# Antibody Fv design against a Bacillaceae phage tail assembly protein

This site on a phage tail assembly protein from Bacillaceae poses a mixed chemical problem. Leucines and a tryptophan lie among acidic residues and glutamines on a helical surface, which runs into a loop bearing a methionine and more acids. An antibody has to cover the greasy parts while finding partners for the charged and polar groups beside them.

Target sequence (possibly one domain of the protein): MIEVKLTKPIEIDGKKIEVIKLDLEGLTGADILEVERELRANRTQFNILSQETQLAIAARASGIIADELQKLHWSDFLDVTAQVQLFLLGMESEEQETSEKQQ

Starting Fv: VH: QVQLQQPGAELVKPGASVKLSCKASGYTSVFSLIHWVKQRPGRGLEWIGRIETHKGRTAYNEKFKSKATLQVDKPSSTAYMQLSSLTSEDSAVYYCARGDYDFLNPLAYWGQGTTLTVSS VL: QAVVTQESALTTSPGETVTLTCRSSTGAVVNDLNVNWVQEKPDHLFTGLIGGAGIRIPGVPARFSGSLIGDKAALTITGGQTEDEAIYFCALVIKGEWVFGGGTKLTVL

The predicted pose of the binder on its target:
Amino acid sequence: MIEVKLTKPIEIDGKKIEVIKLDLEGLTGADILEVERELRANRTQFNILSQETQLAIAARASGIIADELQKLHWSDFLDVTAQVQLFLLGMESEEQETSEKQQ
Amino acid sequence: QVQLQQPGAELVKPGASVKLSCKASGYTSVFSLIHWVKQRPGRGLEWIGRIETHKGRTAYNEKFKSKATLQVDKPSSTAYMQLSSLTSEDSAVYYCARGDYDFLNPLAYWGQGTTLTVSS
Amino acid sequence: QAVVTQESALTTSPGETVTLTCRSSTGAVVNDLNVNWVQEKPDHLFTGLIGGAGIRIPGVPARFSGSLIGDKAALTITGGQTEDEAIYFCALVIKGEWVFGGGTKLTVL
């Protein structure tokens, strides 16, 4: 699980989101096929260099829909999509396990 | 035109620790990776690990997890690798390498290397 | 442990095309997303050449190209020059870790 602490929190359904949690290791082939279907419906293709692909994967890994993730500040958006790209390249960061409660 | 500056040499005693530096200059991206590589004569290259310059997230070669600790200091644009409990097996040239922002080119730009000699 | 294998040495002539290969002990190299090629010249001068997806590092001459040939990664130098005499390393990601090949010494006569 990779956690991205947001520089500028966003609000979703009245809740303040300060951290994006990406369960990339928990994704299944079904998740990837759904991403591919969504990209095809938008007349685009699965491409690991594409931020659209990376964002769709982040949405499934976080449980936050892509439209809400697009509200991220630019630097937080880049951090989220970078973590997906590293995962797709097999170069993901080690999960930093923390016992601390979310703040 | 990223340039990575490393000290040329370090001489240390067995059992000690050393902290090797890698200072980036020129173009620097908020989101980059610094990789560390070990070269011993006749033994090729070994990847030690990498660190994200933005938030210090790391990944390590399992062989080096108890030996190396990677850190970054954003204000000085300097990455560090600490090597602990030094033995003669740690005598090597240590390089830092950095890629572009898209992570496909993680080994694009290299420092000149630091020659570490562990000698009693 | 995973081993990445390269030719130990190759000889070519100016103007000729030479291909260096990079093989993984764990199986076929099925995509080039994590294939990187690096050049070492005398006095420990390392430079990147080819990154993932065959992308040439900015400033690298067009005569260098990366590809997949059969079950291996390949670096092709089209119209080699005397200055291309160097040691060439490939690097692959295997189980989340970068693994370097042993390097190919290219001699240009």

Nothing here comes from the bench: the structures and the outcomes are all computed predictions. H: marks the antibody's heavy chain and L: its light chain, and residues without a prefix belong to the target. Numbering is sequential along each chain. Each step applies a set of mutations to the incumbent, the best design so far.

At the start, CDR-H2 faces the polar region around D79, Q83 and S93, with the framework residue H:K65 pairing with E94. H:F31 rests on the helix at S75, L78 and D79, and CDR-H3 covers A82, Q85, L86, L89 and the loop residue L49. The light chain reaches I48, L89 and M91.

## Step 1: H:E52→Q and H:G56→Q

This pair of CDR-H2 mutations is predicted to be deleterious. H:E52 sits near the like-charged D79, which makes a neutral amide look attractive, but it also hydrogen bonds to Q83 and S93. Glutamine keeps only the bond to Q83. Position H:56 merely grazes the target before and after.

The neighbors shift too. H:K55 trades its salt bridge with D79 for one with D76, H:R57 leaves S93, and H:F31 gives up D79 while gaining W74. The glutamate may help organize this polar network, despite the nearby acid. The starting design remains the incumbent.

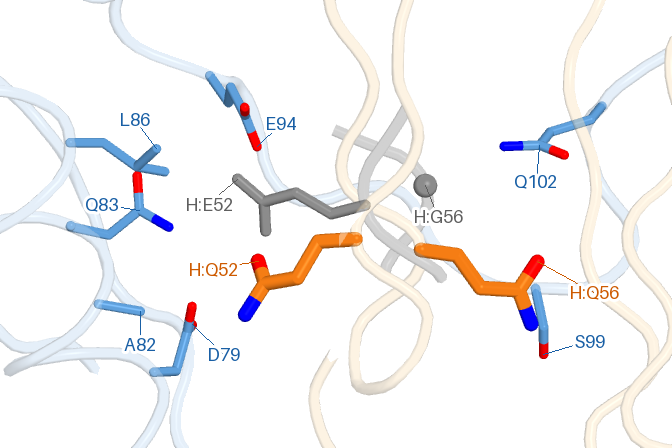
H:E52→Q and H:G56→Q near D79, Q83 and Q102, with old side chains in gray, new ones in orange and target residues in blue. Only one of the repeated predictions is pictured each time, with dashes for its possible hydrogen bonds; some don't hold up in repeat predictions, and the text doesn't count them.

## Step 2: H:F103→H and H:L104→N

The variant is expected to be a much weaker binder. In the incumbent, H:F103 lies against A82, Q85 and L86, and its CDR-H3 neighbor H:L104 against L49 and L89. The variant cannot be placed reliably on the target, so its contacts are unknown. Histidine and asparagine are far more polar than the residues they replace, and probably make poor cover for a leucine-rich surface. Neither is kept.

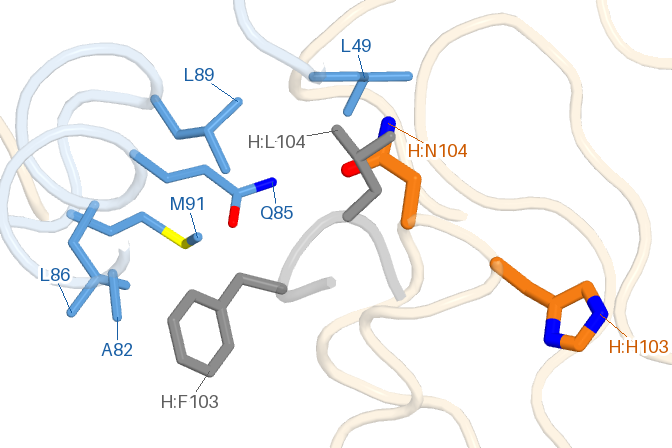
H:F103→H and H:L104→N, laid onto the incumbent's pose beside L49, A82, Q85, L86 and L89.

## Step 3: H:F31→Y and H:R57→K

Although both mutations are conservative, the prediction is strongly deleterious. H:F31, in CDR-H1, contacts S75, L78 and D79, while H:R57, in CDR-H2, forms a salt bridge with D79 and lies along Q83 and S93. No trustworthy bound structure emerges for the variant. Tyrosine adds a hydroxyl that needs room and a partner, and lysine keeps the charge without arginine's flat, bond-donating guanidinium group. Either change could be responsible, and both are dropped.

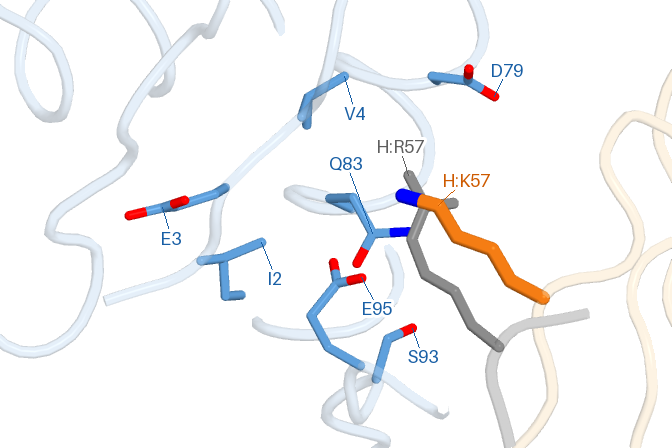
H:R57→K with D79, Q83 and S93 among the surrounding target residues.

## Step 4: H:E52→Q and H:A59→H

This combination is predicted to bind more weakly. H:A59 only brushes E92 and E94, whereas histidine hydrogen bonds to the E92 backbone and rests against E94. H:F31 and H:H54 also gain contacts on the helix, and H:K55 gains a salt bridge with D76.

However, H:Q52 makes neither of the glutamate's hydrogen bonds, and H:R57 again leaves S93. The same H:E52→Q mutation has now fared worse with different partners, which suggests that the glutamate's bonding outweighs its repulsion from D79. The incumbent stands.

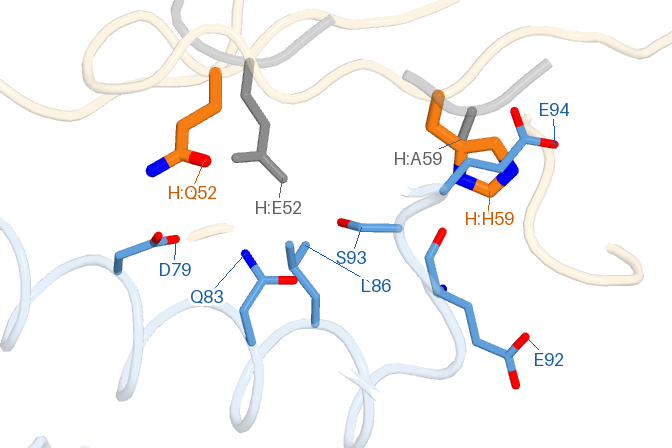
H:E52→Q and H:A59→H near D79, Q83, E92, S93 and E94.

## Step 5: H:P106→A and L:E97→Q

These mutations are predicted to be beneficial. Neither H:106 in CDR-H3 nor L:97 in CDR-L3 holds a steady contact with the target, before or after, so the contacts do not explain the gain. Removing proline might let CDR-H3 settle differently, and removing a negative charge might suit an acidic target, but both ideas are conjecture. The variant becomes the incumbent.

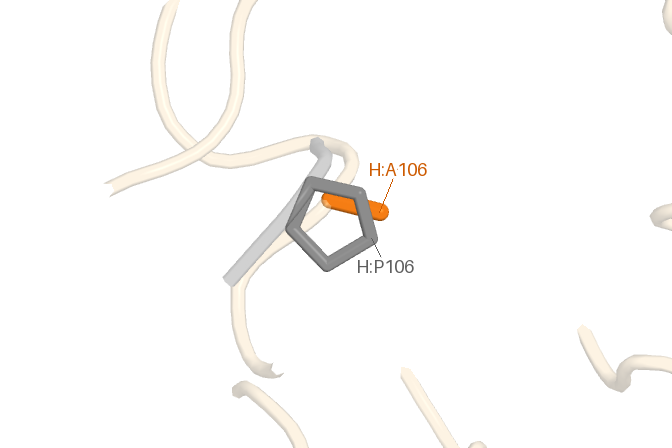
H:P106→A, with no target residue close enough to be drawn.

## Step 6: H:I51→L, H:K55→S and H:R57→L

A weaker binder is expected from these CDR-H2 mutations. H:K55 forms a salt bridge with D79 and a hydrogen bond to the K5 backbone, and the short serine makes neither. Leucine at H:57 preserves the contact with Q83 and S93 but cannot pair with D79. Position H:51 stays off the target.

H:E52 also loses its bonds to Q83 and S93. New contacts, including a hydrogen bond from H:H54 to D79, do not make up the difference. A likely reading is that the basic side chains both engage D79 and make a glutamate tolerable next to it. The mutations are discarded.

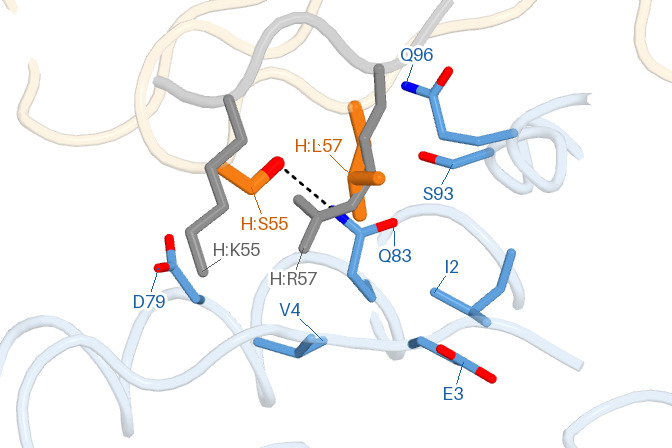
H:K55→S and H:R57→L near D79, Q83, S93 and the target's residues I2 to V4.

## Step 7: L:A53→L and L:Q97→E

Here the design is predicted to bind more tightly. L:A53, in CDR-L2, has no lasting contact with the target, but the longer leucine reaches L49. This leucine-on-leucine contact buries hydrophobic surface and is the most plausible source of the gain, even as H:F31 loses touch with D79.

L:97 returns to glutamate, still without contact, which weakens the charge argument from step 5. Both mutations enter the incumbent.

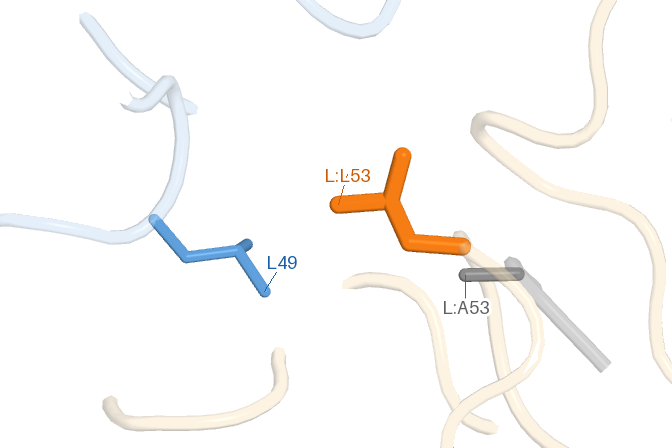
L:A53→L beside the target's L49.

## Step 8: H:L104→P and L:N34→Y

The predicted effect is severely deleterious. In the current incumbent, H:L104 has moved from its starting position and lies on A82, Q85 and L86. L:N34, in CDR-L1, touches L89 and hydrogen bonds to its backbone.

The variant's binding mode is too uncertain to read. Proline would shorten the hydrophobic side chain and constrain the CDR-H3 backbone, while tyrosine would put a bulky ring where a small amide fits. Either could disturb the fit against the helix, and the incumbent is retained.

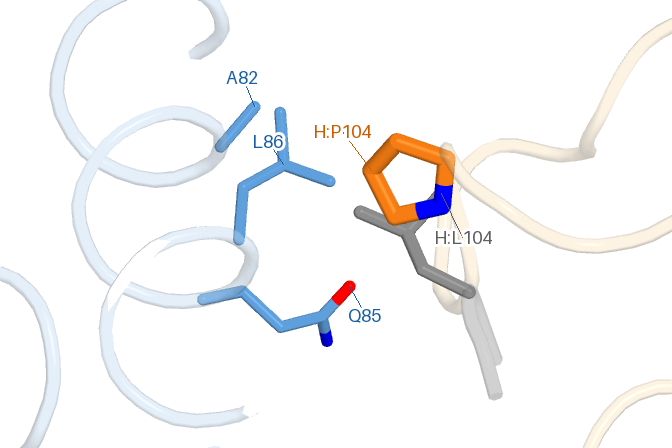
H:L104→P next to A82, Q85 and L86.

## Step 9: H:T58→S and L:L53→G

The variant is predicted to bind much more weakly. H:58, in CDR-H2, hydrogen bonds to E94 from backbone to backbone, and serine preserves that link. Glycine at L:53 gives up the contact with L49, while L:L33 gains one with I48.

The lost leucine contact fits the reading of step 7. It may not explain so large a drop, since earlier designs manage with alanine there. Glycine's flexibility, or the loss of threonine's methyl group, could add to the cost. Neither mutation is carried forward.

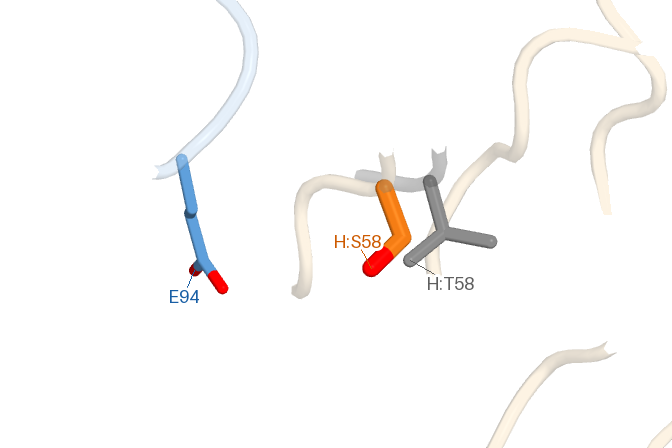
H:T58→S alongside E94.

## Step 10: H:V30→T, H:G99→S and L:E97→Q

This set is expected to give a stronger binder. H:V30, in CDR-H1, contacts W74 and S75, and the similarly shaped but more polar threonine keeps only W74. H:99, at the base of CDR-H3, and L:97 make no steady target contact in either form.

Elsewhere H:F103 gains a contact with L49, so serine may be adjusting the shape of CDR-H3, though no mutation can be credited alone. Changes in both directions at L:97 have now accompanied gains, leaving its preference unresolved. All three mutations pass into the incumbent.

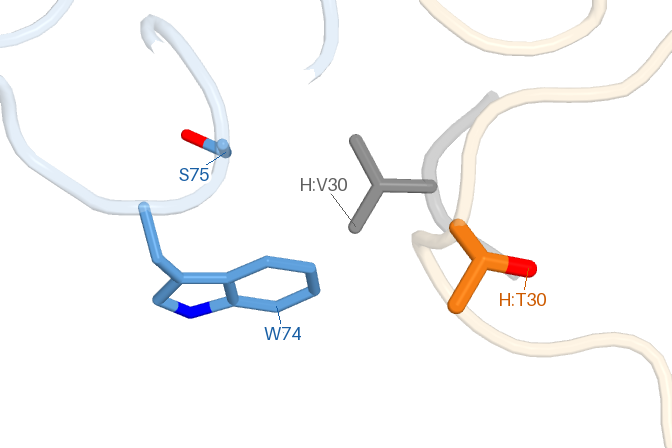
H:V30→T near W74 and S75.

## Step 11: H:F103→Y, H:L104→Y and L:W98→P

A far weaker binder is expected. H:Y103 loses the phenylalanine's contact with L49. H:Y104 touches L49 instead, abandoning the leucine's place on A82, Q85 and L86 and its backbone hydrogen bond to Q85. In CDR-L3, proline fails to replace the tryptophan's contact with M91.

The disturbance spreads: H:Y101 loses its bond to Q51 and its contact with L78, and H:T30 leaves W74. Light-chain gains at I48 and L89 do not compensate. Tyrosine may be too bulky for the H:104 site, and uncovering M91 probably costs as well. The incumbent is unchanged.

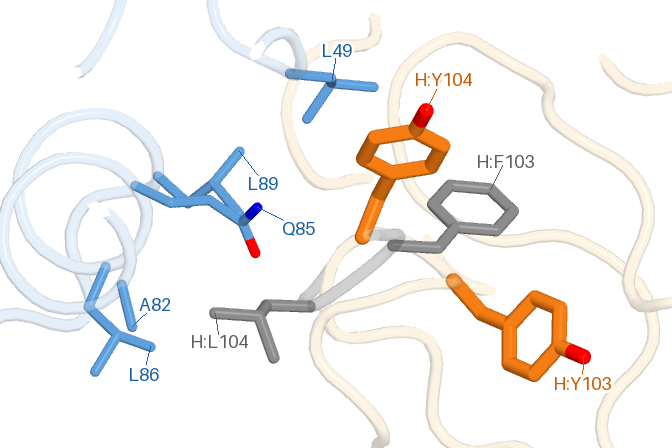
H:F103→Y and H:L104→Y near L49, A82, Q85, L86 and L89.

## Step 12: H:Y101→L and H:N105→F

These CDR-H3 mutations are predicted to be deleterious. H:Y101 hydrogen bonds to Q51 and T81 while lying against Q51, L78 and A82. Leucine retains L78, A82 and the backbone bond to Q85, but loses Q51 and T81.

Phenylalanine at H:105 extends the asparagine's contact with L89 to L49 and Q85. Meanwhile H:F31 shifts toward W74 and S75, H:W47 meets M91, H:T30 leaves W74, and H:R50 loses its bond to the E92 backbone. The added hydrophobic contact apparently does not repay the lost polar bonds, and the pair is set aside.

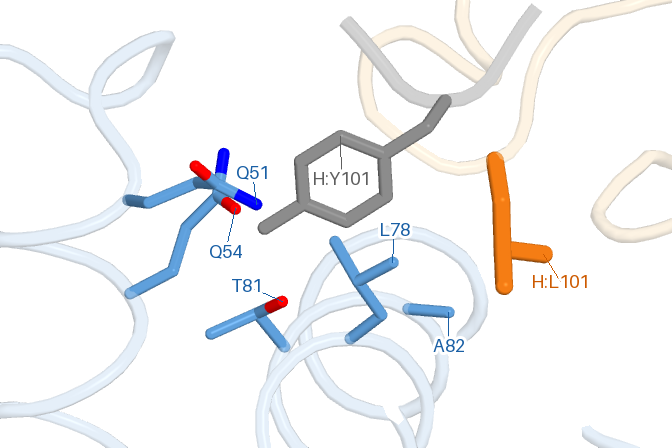
H:Y101→L among Q51, Q54, L78, T81 and A82.

## Step 13: H:Y101→F, H:F103→D and L:L33→R

Weaker binding is predicted for this variant. H:F101 keeps the ring's contacts and the backbone bond to Q85, but without a hydroxyl it cannot hydrogen bond to Q51 or T81. H:D103 still touches L49, now setting a charge against a hydrophobic side chain.

In CDR-L1, L:L33 only skims the target, whereas arginine lies on I48 and L89 and bonds to the L88 backbone. That gain is not enough. Together with step 12, the result points to a role for the tyrosine hydroxyl, although the aspartate may share the blame. The incumbent holds.

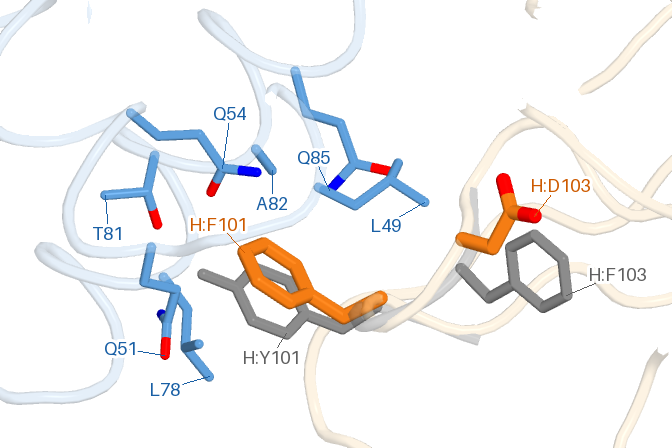
H:Y101→F and H:F103→D near L49, Q51, L78, T81 and A82.

## Step 14: L:L33→I and L:V93→Q

The light-chain pair is predicted to be deleterious. Both positions go from glancing to closer contact, L:I33 with I48 and L89, and L:Q93, in CDR-L3, with M91. The heavy chain gains contacts at L86 and Q54, but H:T30 leaves W74, H:F103 leaves L49 and H:L104 leaves A82. Closer light-chain contact may nudge the heavy chain out of its preferred position. Both mutations are dropped.

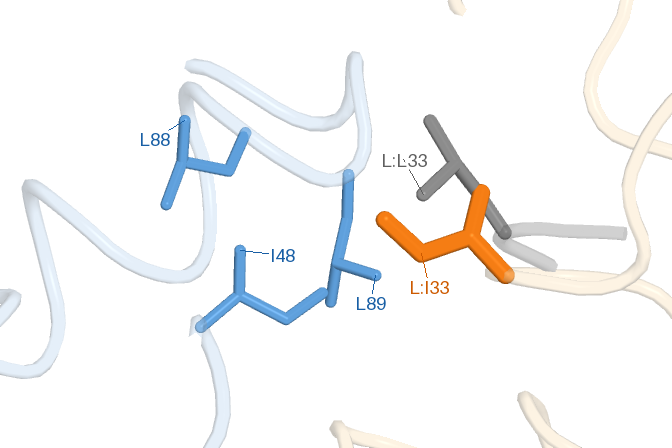
L:L33→I beside I48, L88 and L89.

## Step 15: H:L104→I and L:V93→I

This variant is expected to be a weaker binder. Isoleucine at H:104 keeps contact with Q85 and L86, but loses A82 and the backbone hydrogen bond to Q85. H:Y101 loses its own backbone bond to Q85, and H:F103 comes off L49. Isoleucine branches closer to the backbone than leucine, which may alter the loop's fit.

L:I93 reaches M91, but as in step 14, a larger side chain there brings no net gain. The incumbent stays.

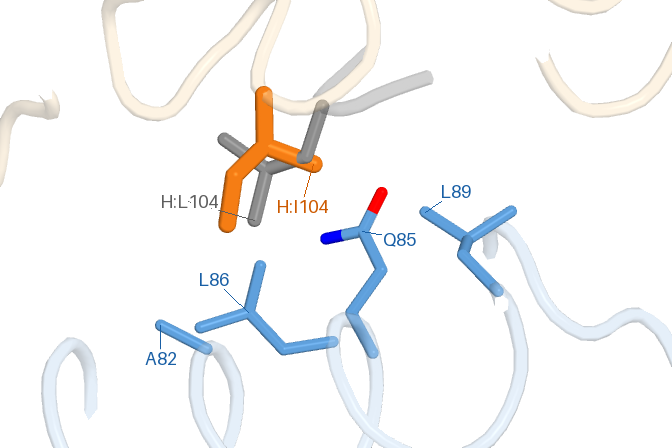
H:L104→I next to A82, Q85, L86 and L89.

## The resulting design

The best design is the incumbent from step 10, carrying H:V30→T, H:G99→S, H:P106→A, L:A53→L and L:E97→Q relative to the start. It is predicted to bind much more tightly than the starting Fv, and its interface is modelled with confidence.

Final Fv: VH: QVQLQQPGAELVKPGASVKLSCKASGYTSTFSLIHWVKQRPGRGLEWIGRIETHKGRTAYNEKFKSKATLQVDKPSSTAYMQLSSLTSEDSAVYYCARSDYDFLNALAYWGQGTTLTVSS VL: QAVVTQESALTTSPGETVTLTCRSSTGAVVNDLNVNWVQEKPDHLFTGLIGGLGIRIPGVPARFSGSLIGDKAALTITGGQTEDEAIYFCALVIKGQWVFGGGTKLTVL

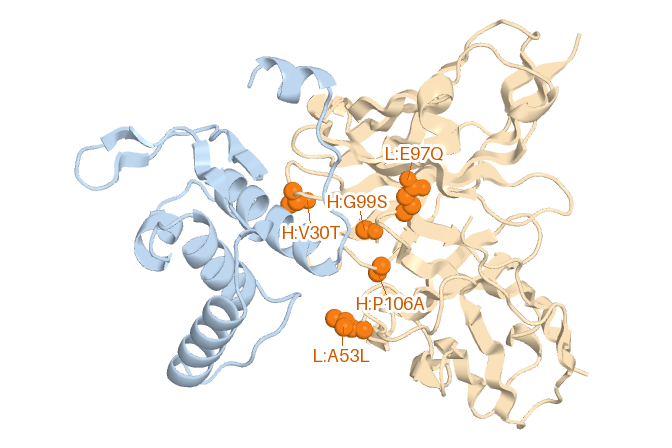
The whole final complex, with the target in pale blue, the antibody in pale orange and side chains that differ from the start as orange spheres.

## What this target wants from a binder

Every step changes several residues, so preferences at single positions are inferences. On the helix, the predictions favor a CDR-H3 with leucine at H:104, covering A82, Q85 and L86, and tyrosine at H:101, whose hydroxyl reaches Q51 and T81. The backbone at both positions bonds to Q85. Hydrophobic side chains suit the surroundings: H:F103 and L:L53 on L49, H:F31 on A82 and L:W98 on M91. The small amide of L:N34 serves the L89 backbone.

On the polar side, the predictions favor basic H:K55 and H:R57 at D79, with H:E52 bonding to Q83 and S93 despite its charge. The best design also retains the hold on the M91 to E94 loop through H:R50, H:K65 and the backbones of H:T58 and H:Y60.

The predictions disfavor replacing H:L104, even with isoleucine, as well as putting polar groups at H:103, removing the H:Y101 hydroxyl, neutralizing the CDR-H2 charges or shrinking L:53 to glycine. Extra contact at L:33 or L:93 shows no net benefit in the combinations tried. The favorable steps leave the central contact residues intact and change the rim of the interface or loop positions that do not touch the target.